The target was a selenoprotein F/M domain-containing protein from Babesia, possibly a single domain of it. Its site combined a helix and loops near the N-terminus with later helical segments, presenting hydrophobic side chains among charged ones. The binder was a three-helix miniprotein of 93 residues. All structures and binding effects described here were computed, and none was measured.

Target sequence: MRSNAAKRIDRMLTFRPMPLNQLKKIEVTYARNNECVSDFVRDLVPLMAYGNKHIVFRTKTVEAEEEEYCALSLNSGSNTTLNLKLYRYPLQILQRILDIAGTEAEDTRNS

Starting binder sequence: SEEEKRRELEAQAEEFIDLGADLQRRIDRLEAAYGDDPGAKGMQDYIRYLKTNLGIFRRVLKRVLRRARRKGWSAEQFAATFEAELAKALAAN

This is the structural model for those sequences.
């Protein structure tokens, strides 16, 4: 178990304000036995929140047979849903969110 | 005791060394997954950020630990000094 000093230093080394200004709300629904999404919620969601206090975060656990998804609501009014069963690594989920937060707003404008 | 104090200092140092090794493993995994992917620019930037911070972490740790050993610091004094110096080094970058 890490000391409080080690926990603070880990956050200092890894926390970076992420460019998520377009993201209004993120809802994560996942099975507790989904190790990938559980790690994402534990390790990466705090990083996303660190410099983006405007984002509303919601998490919910469900049974393994139910749908697992991440719903993204953008400031533009656009909504996107990620199928959380498709990811093997937590950082894949983060990368997809970063791609959507910038691209979805621009794609909507170019219609 | 002084013997216990020195053992506690080295245990704290080992914890910080292990933290650096863990960050290196996380970086290596990210590099393997995203390092050559032209569509993952955000993750490539984050990998670079982590590599920079790990480098600073290791340099500051080496410097402060050498000083702590020489001056016979407690584990608490070592950890507090290291955290403060690391925060300064990261902010200056």
């Amino acid at each position: 178990m890490r000391s409080n000093a080690a926990k603070r230093i880990d956050r200092m080394l890894t926390f970076r304000p992420m460019p998520l200004n377009q993201l209004k709300k993120i809802e994560v629904t996942y099975a507790r036995n989904n190790e990938c999404v559980s790690d994402f919620v534990r390790d990466l969601v705090p990083l996303m929140a660190y410099g983006n206090k405007h984002i509303v975060f919601r998490t919910k656990t469900v049974e393994a047979e139910e749908e697992e998804y991440c719903a993204l609501s953008l400031n533009s009014g656009s909504n996107t849903t990620l199928n959380l069963k498709l990811y093997r690594y937590p950082l894949q989920i983060l990368q997809r969110i970063l791609d959507i937060a910038g691209t979805e707003a621009e794609d909507t404008r170019n219609s | 005791s002084e013997e216990e104090k020195r053992r506690e200092l080295e245990a704290q140092a080992e914890e910080f060394i292990d933290l650096g090794a863990d960050l290196q493993r996380r970086i290596d995994r990210l590099e393997a997954a995203y390092g050559d992917d032209p569509g993952a620019k955000g993750m490539q930037d984050y990998i670079r950020y982590l590599k920079t911070n790990l480098g600073i972490f290791r340099r500051v740790l080496k410097r402060v630990l050498r000083r702590a050993r020489r001056k016979g610091w407690s584990a608490e004094q070592f950890a507090a000094t290291f955290e403060a110096e690391l925060a300064k080094a990261l902010a200056a970058n």

Initially, binder residues F16, L23, F57, F82, L86 and L90 covered a hydrophobic patch formed by target I9, M12 and L13. Binder D22, R26 and E83 made salt bridges with target R2, D10 and R8, respectively. Each step modified the template, meaning the best design so far.

Step 1, G to W at position 42, was predicted to be beneficial. The glycine in helix 2 had only grazed target Q95, whereas tryptophan lay against target M18, P19 and L98. Its large ring probably covered hydrophobic surface that glycine could not reach. This design became the template.

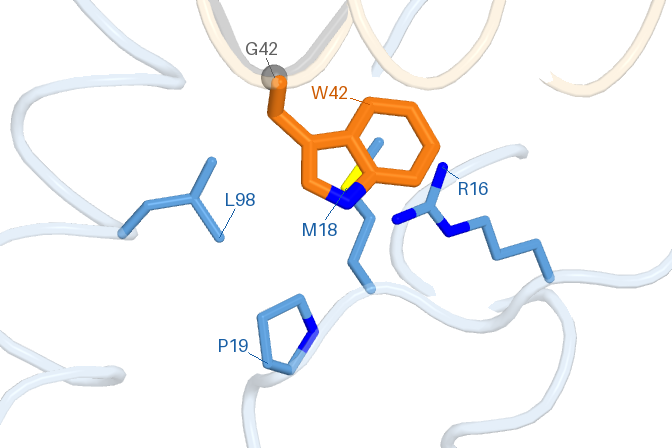
G to W at position 42, with the old residue in gray overlaid on the new pose, the new side chain in orange, and target R16, M18, P19 and L98 in blue. In every panel, a dashed line is a polar contact in that particular model; the description keeps to bonds found in a majority of the models.

Step 2 combined E to Y at position 83 with A to R at position 87, and was predicted to be neutral. In helix 3, tyrosine gave up the salt bridge to target R8 but still rested against it, and exchanged contact with target I9 for M12. Arginine touched M12 as alanine had. Neither replacement was kept.

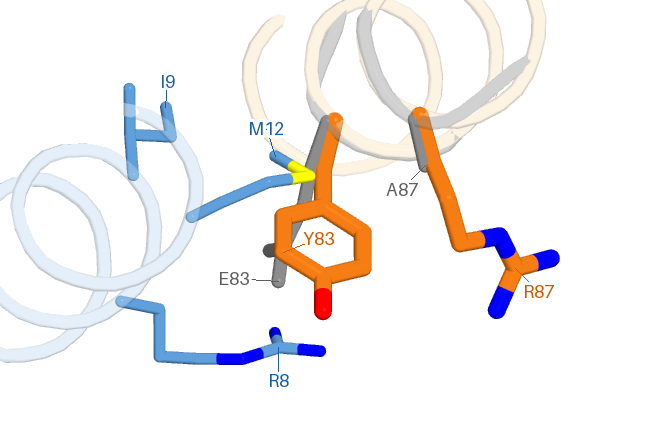
E to Y at position 83 and A to R at position 87, with target R8, I9 and M12.

In step 3, E to R at position 15 and L to W at position 23 gave a design predicted to bind more weakly. Arginine lost the glutamate's hydrogen bonds to target S3. Tryptophan, also in helix 1, reached beyond target L13 to D10, T14, L47 and Y50, but the binder shifted and its D22 lost the salt bridge to target R2. The added contacts apparently did not repay these losses, and the pair was dropped.

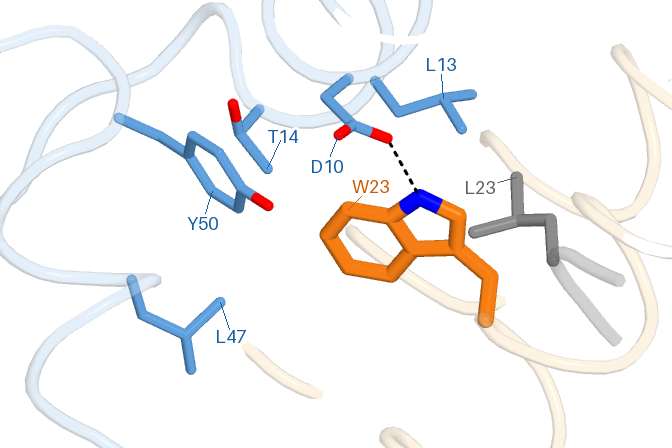
L to W at position 23, with target D10, L13, T14, L47 and Y50.

Step 4, A to R at position 87 with L to M at position 90, left predicted binding about the same. Position 87 still met target M12, and methionine covered target M12 and L13 as leucine had. The longer side chains found no new partners, and the template stood.

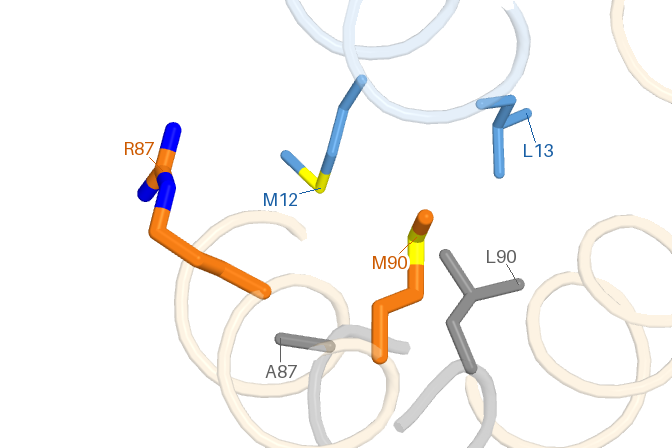
A to R at position 87 and L to M at position 90, with target M12 and L13.

M to I at position 43, in step 5, was predicted to be neutral. Both side chains reached from helix 2 to target L91, suggesting that either hydrophobic shape served. Methionine stayed.

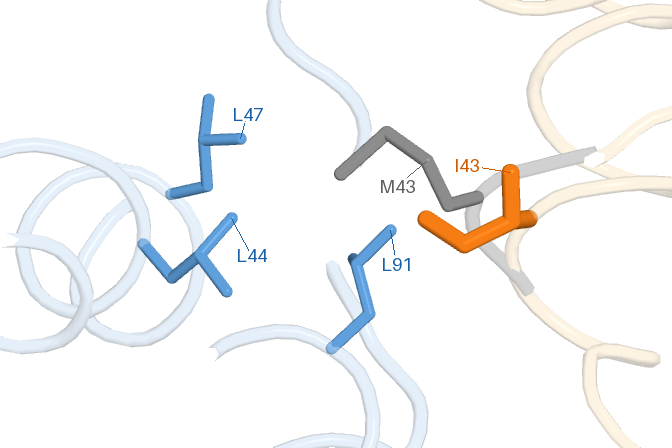
M to I at position 43, with target L44, L47 and L91.

Step 6 paired D to H at position 37 with Y to F at position 49, and the predicted effect was strongly positive. The loop aspartate had lacked a steady partner, while histidine settled against target L91. In helix 2, phenylalanine gave up the tyrosine's hydrogen bond to the backbone of target F15, but packed against T14 and F15 as well as R16. Binder Y34 also gained contact with target D43, although W42 lost target L98. Removing a charge near a leucine and seating the ring more broadly were both plausible gains, but their shares could not be separated. Both replacements joined W42 in the template.

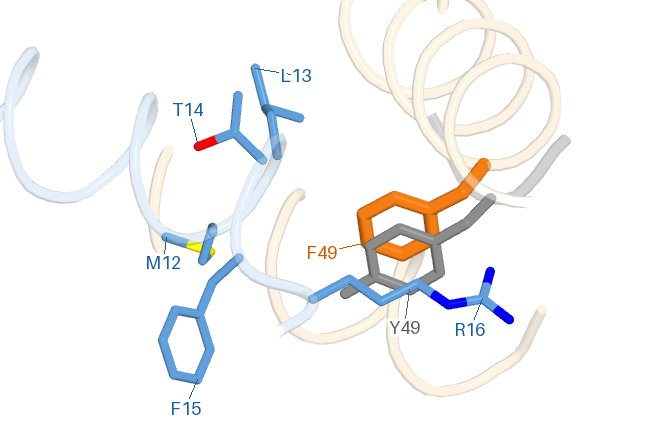
Y to F at position 49, with target M12 through R16.

Step 7, D to S at position 45 with E to I at position 83, was predicted to be deleterious. Serine in helix 2 formed a hydrogen bond to target R16, which aspartate had only brushed. Isoleucine added contact with target A5 but forfeited the salt bridge to R8. Each replacement removed a negative charge near a target arginine, a possible cause of the decline. Neither was retained.

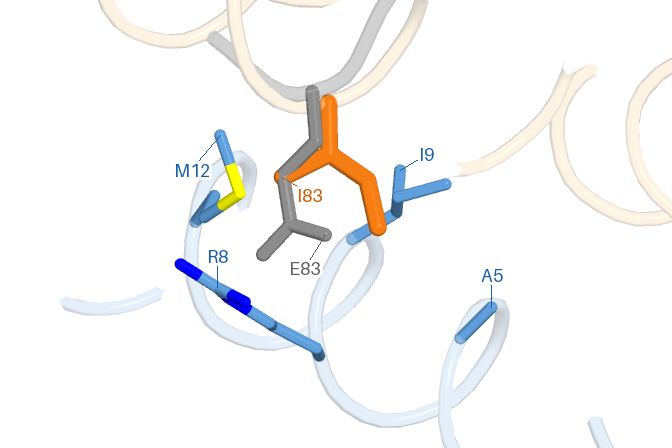
E to I at position 83, with target A5, R8, I9 and M12.

With E to D at position 15 and W to E at position 42, the step 8 design was predicted to bind much more weakly. The shorter aspartate preserved the hydrogen bonds to target S3 but lost packing against S3 and A6. Glutamate touched target P19 instead of M18, placing a charge on a nonpolar patch. Either change could have contributed, and both were discarded.

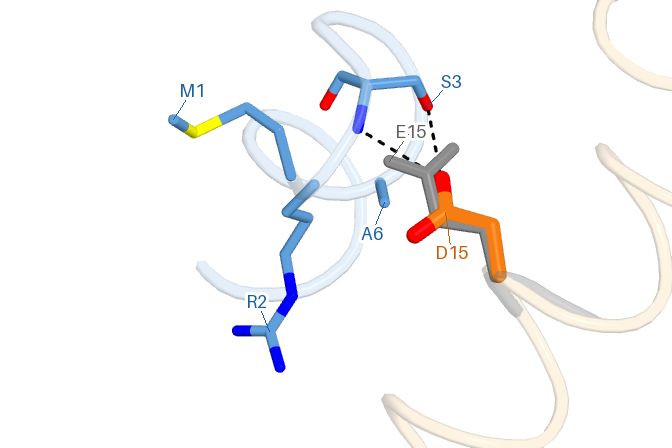
E to D at position 15, with target M1, R2, S3 and A6.

Step 9 made D to S at position 45 alone, with a strongly negative predicted effect. Serine gained hydrogen bonds to target R16, while binder Y34 and M43 lost their packing against target D43 and L91. Aspartate may have supplied an electrostatic attraction to R16, which needs no close contact. It stayed in the template.

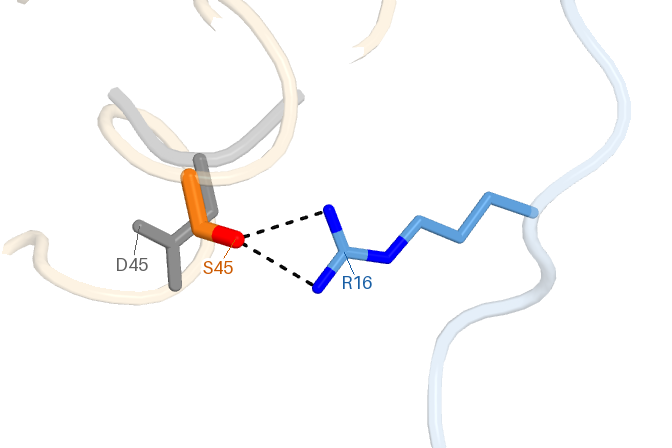
D to S at position 45, with target R16.

In step 10, Y to I at position 46 was predicted to be highly deleterious. From helix 2, tyrosine had hydrogen-bonded to the backbone of target T14 and lain against R16 and L47. Isoleucine, shorter and without a hydroxyl, only skimmed target R16, M18 and L47. The site seemed to need the reach and polar tip of tyrosine, which was kept.

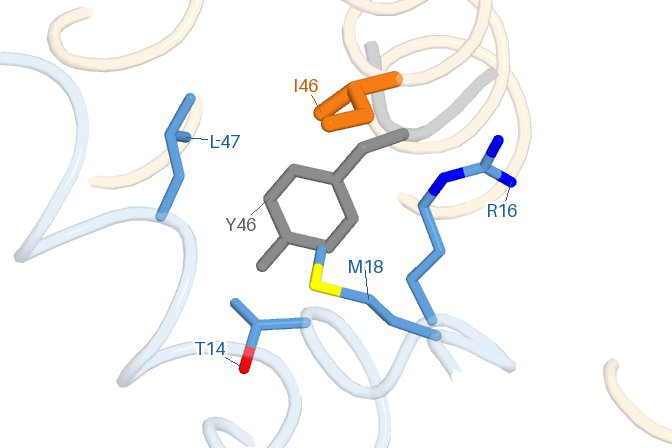
Y to I at position 46, with target T14, R16, M18 and L47.

Step 11 joined Q to H at position 12 with D to S at position 45, and predicted binding was much weaker. Histidine in helix 1 lost the glutamine's marginal contact with target S3, and serine again hydrogen-bonded to target R16. Given step 9, serine alone could have accounted for the decline. The template was unchanged.

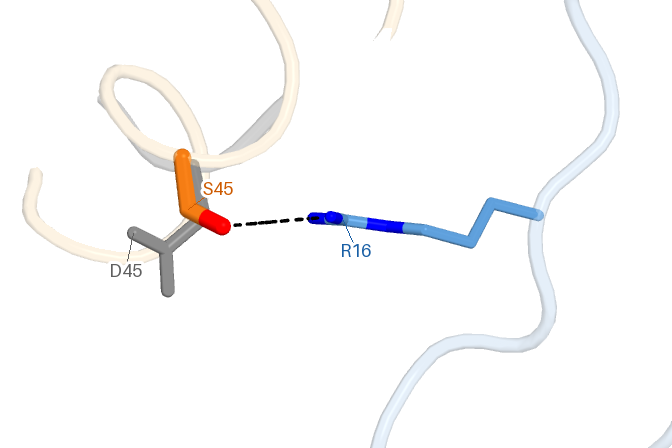
D to S at position 45 beside target R16, with the old binder overlaid on the new pose.

For step 12, W to A at position 42, the predicted effect was strongly negative. Alanine touched target P19 but lost M18, and binder Y34 and Y46 lost contacts with target D43 and R16, respectively. As in step 1, a large ring appeared valuable here, perhaps also because it steadied neighboring interactions. Tryptophan remained.

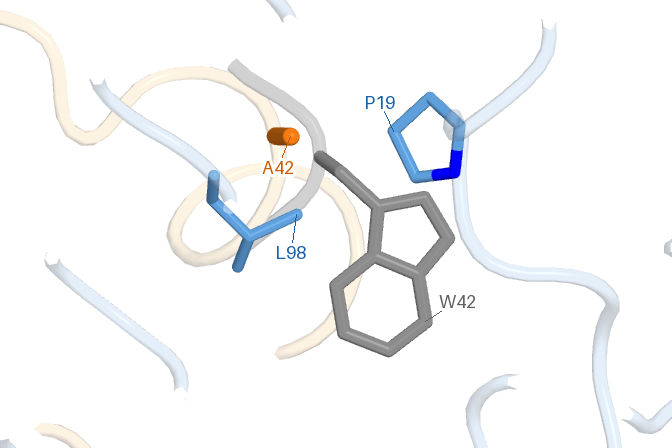
W to A at position 42, with target P19 and L98.

Step 13, I to K at position 17 with D to S at position 45, was predicted to be strongly deleterious. Position 17 in helix 1 had no stable target contact before or after, while serine once more bonded to target R16. The result resembled that of serine alone and so revealed little about lysine. Both were dropped.

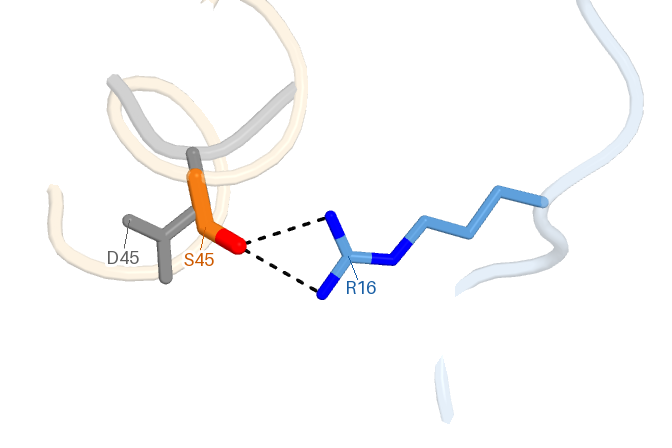
D to S at position 45, shown with target R16.

Step 14 brought D to Y at position 22 and F to L at position 49, and the design was predicted to bind more weakly. Tyrosine in helix 1 traded the salt bridge to target R2 for a glancing contact. Leucine held target R16 but lost T14 and F15. The missing charge, the smaller hydrophobic surface or both may have mattered, and neither replacement was adopted.

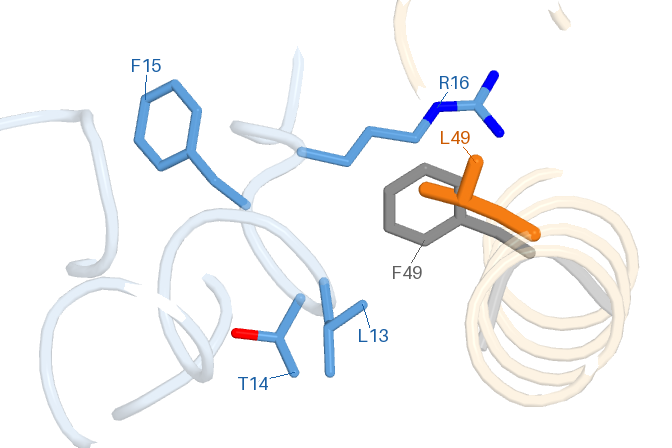
F to L at position 49, with target L13 through R16.

G to K at position 39 and M to Q at position 43, in step 15, had a strongly negative predicted effect. The loop glycine had sat lightly against target L91 and Q95, whereas lysine found no steady partner. Glutamine kept contact with target L91 and added a hydrogen bond to its backbone, but binder Y34 and Y46 lost their hold on target D43 and R16. An altered loop or a polar group in a hydrophobic spot might have been responsible. The pair was set aside.

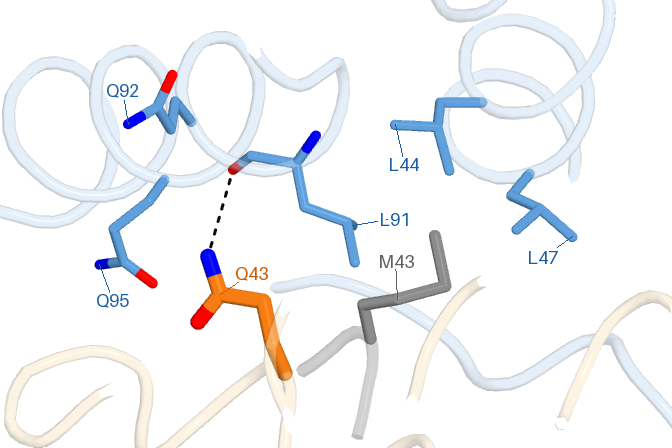
M to Q at position 43, with target L44, L47, L91, Q92 and Q95.

Step 16, D to T at position 45, was predicted to be highly deleterious. Both residues made only faint contact with target R16, so the contacts did not explain the result. Threonine and serine both lack the aspartate's charge, however, which supported the electrostatic interpretation. Aspartate was retained.

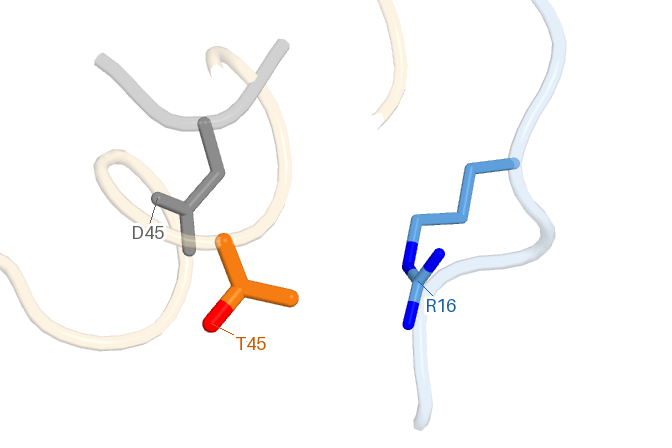
D to T at position 45, with target R16.

In step 17, L to V at position 90 made little difference to predicted binding. The smaller valine drew back from target M12 and L13, while binder L86 and A87 picked up M12 and binder F49 picked up L13, possibly compensating. Leucine stayed.

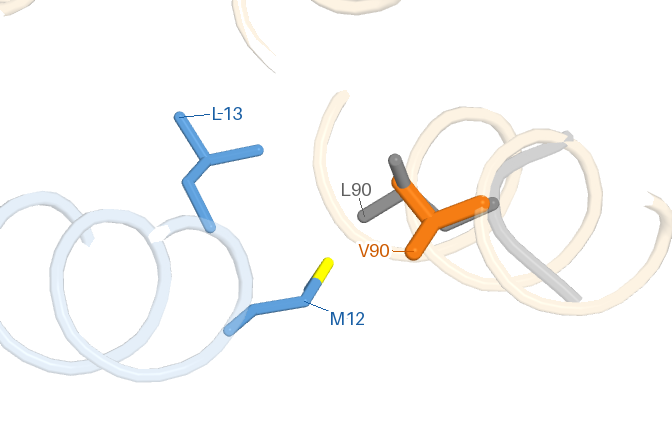
L to V at position 90, with target M12 and L13.

Step 18, D to E at position 22, was predicted to be neutral. The salt bridge to target R2 survived, suggesting that either length of acidic side chain fitted. The template kept aspartate.

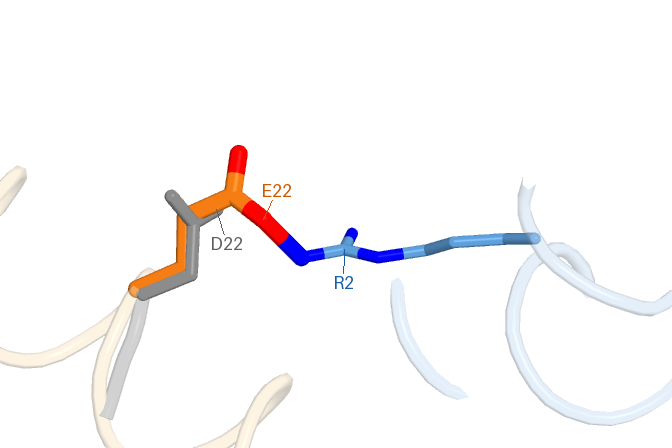
D to E at position 22, with target R2.

The best design overall came from step 6 and was predicted to bind much more tightly than the start, with a confidently modelled interface. It carried D to H at position 37, G to W at position 42 and Y to F at position 49.

Final binder sequence: SEEEKRRELEAQAEEFIDLGADLQRRIDRLEAAYGDHPGAKWMQDYIRFLKTNLGIFRRVLKRVLRRARRKGWSAEQFAATFEAELAKALAAN

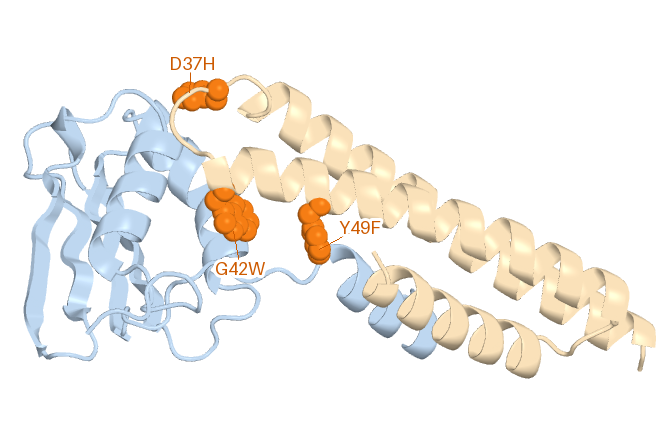
The final complex, with the target in pale blue, the binder in pale orange, and the replaced side chains H37, W42 and F49 as orange spheres.

Against this target, the predictions favored aromatic side chains along binder helix 2: tryptophan at 42 against target M18, and tyrosine at 46 bonded to the backbone of target T14. Phenylalanine at 49, along target T14 to R16, and histidine at 37, beside target L91, were favored as a pair. Hydrophobic binder residues covered target I9, M12 and L13 in both the starting and final designs, and binder positions 43 and 90 tolerated other nonpolar side chains.

The predictions also favored aspartate at binder position 45 near target R16 and, less certainly, glutamate at 15 and either acid at 22. They disfavored shrinking the rings at 42 or 46 and exchanging the charge at 45 for a hydroxyl, even when that added hydrogen bonds. Tryptophan at 23, lysine at 39, glutamate at 42 and glutamine at 43 were also suspect, though each was tested only alongside another replacement.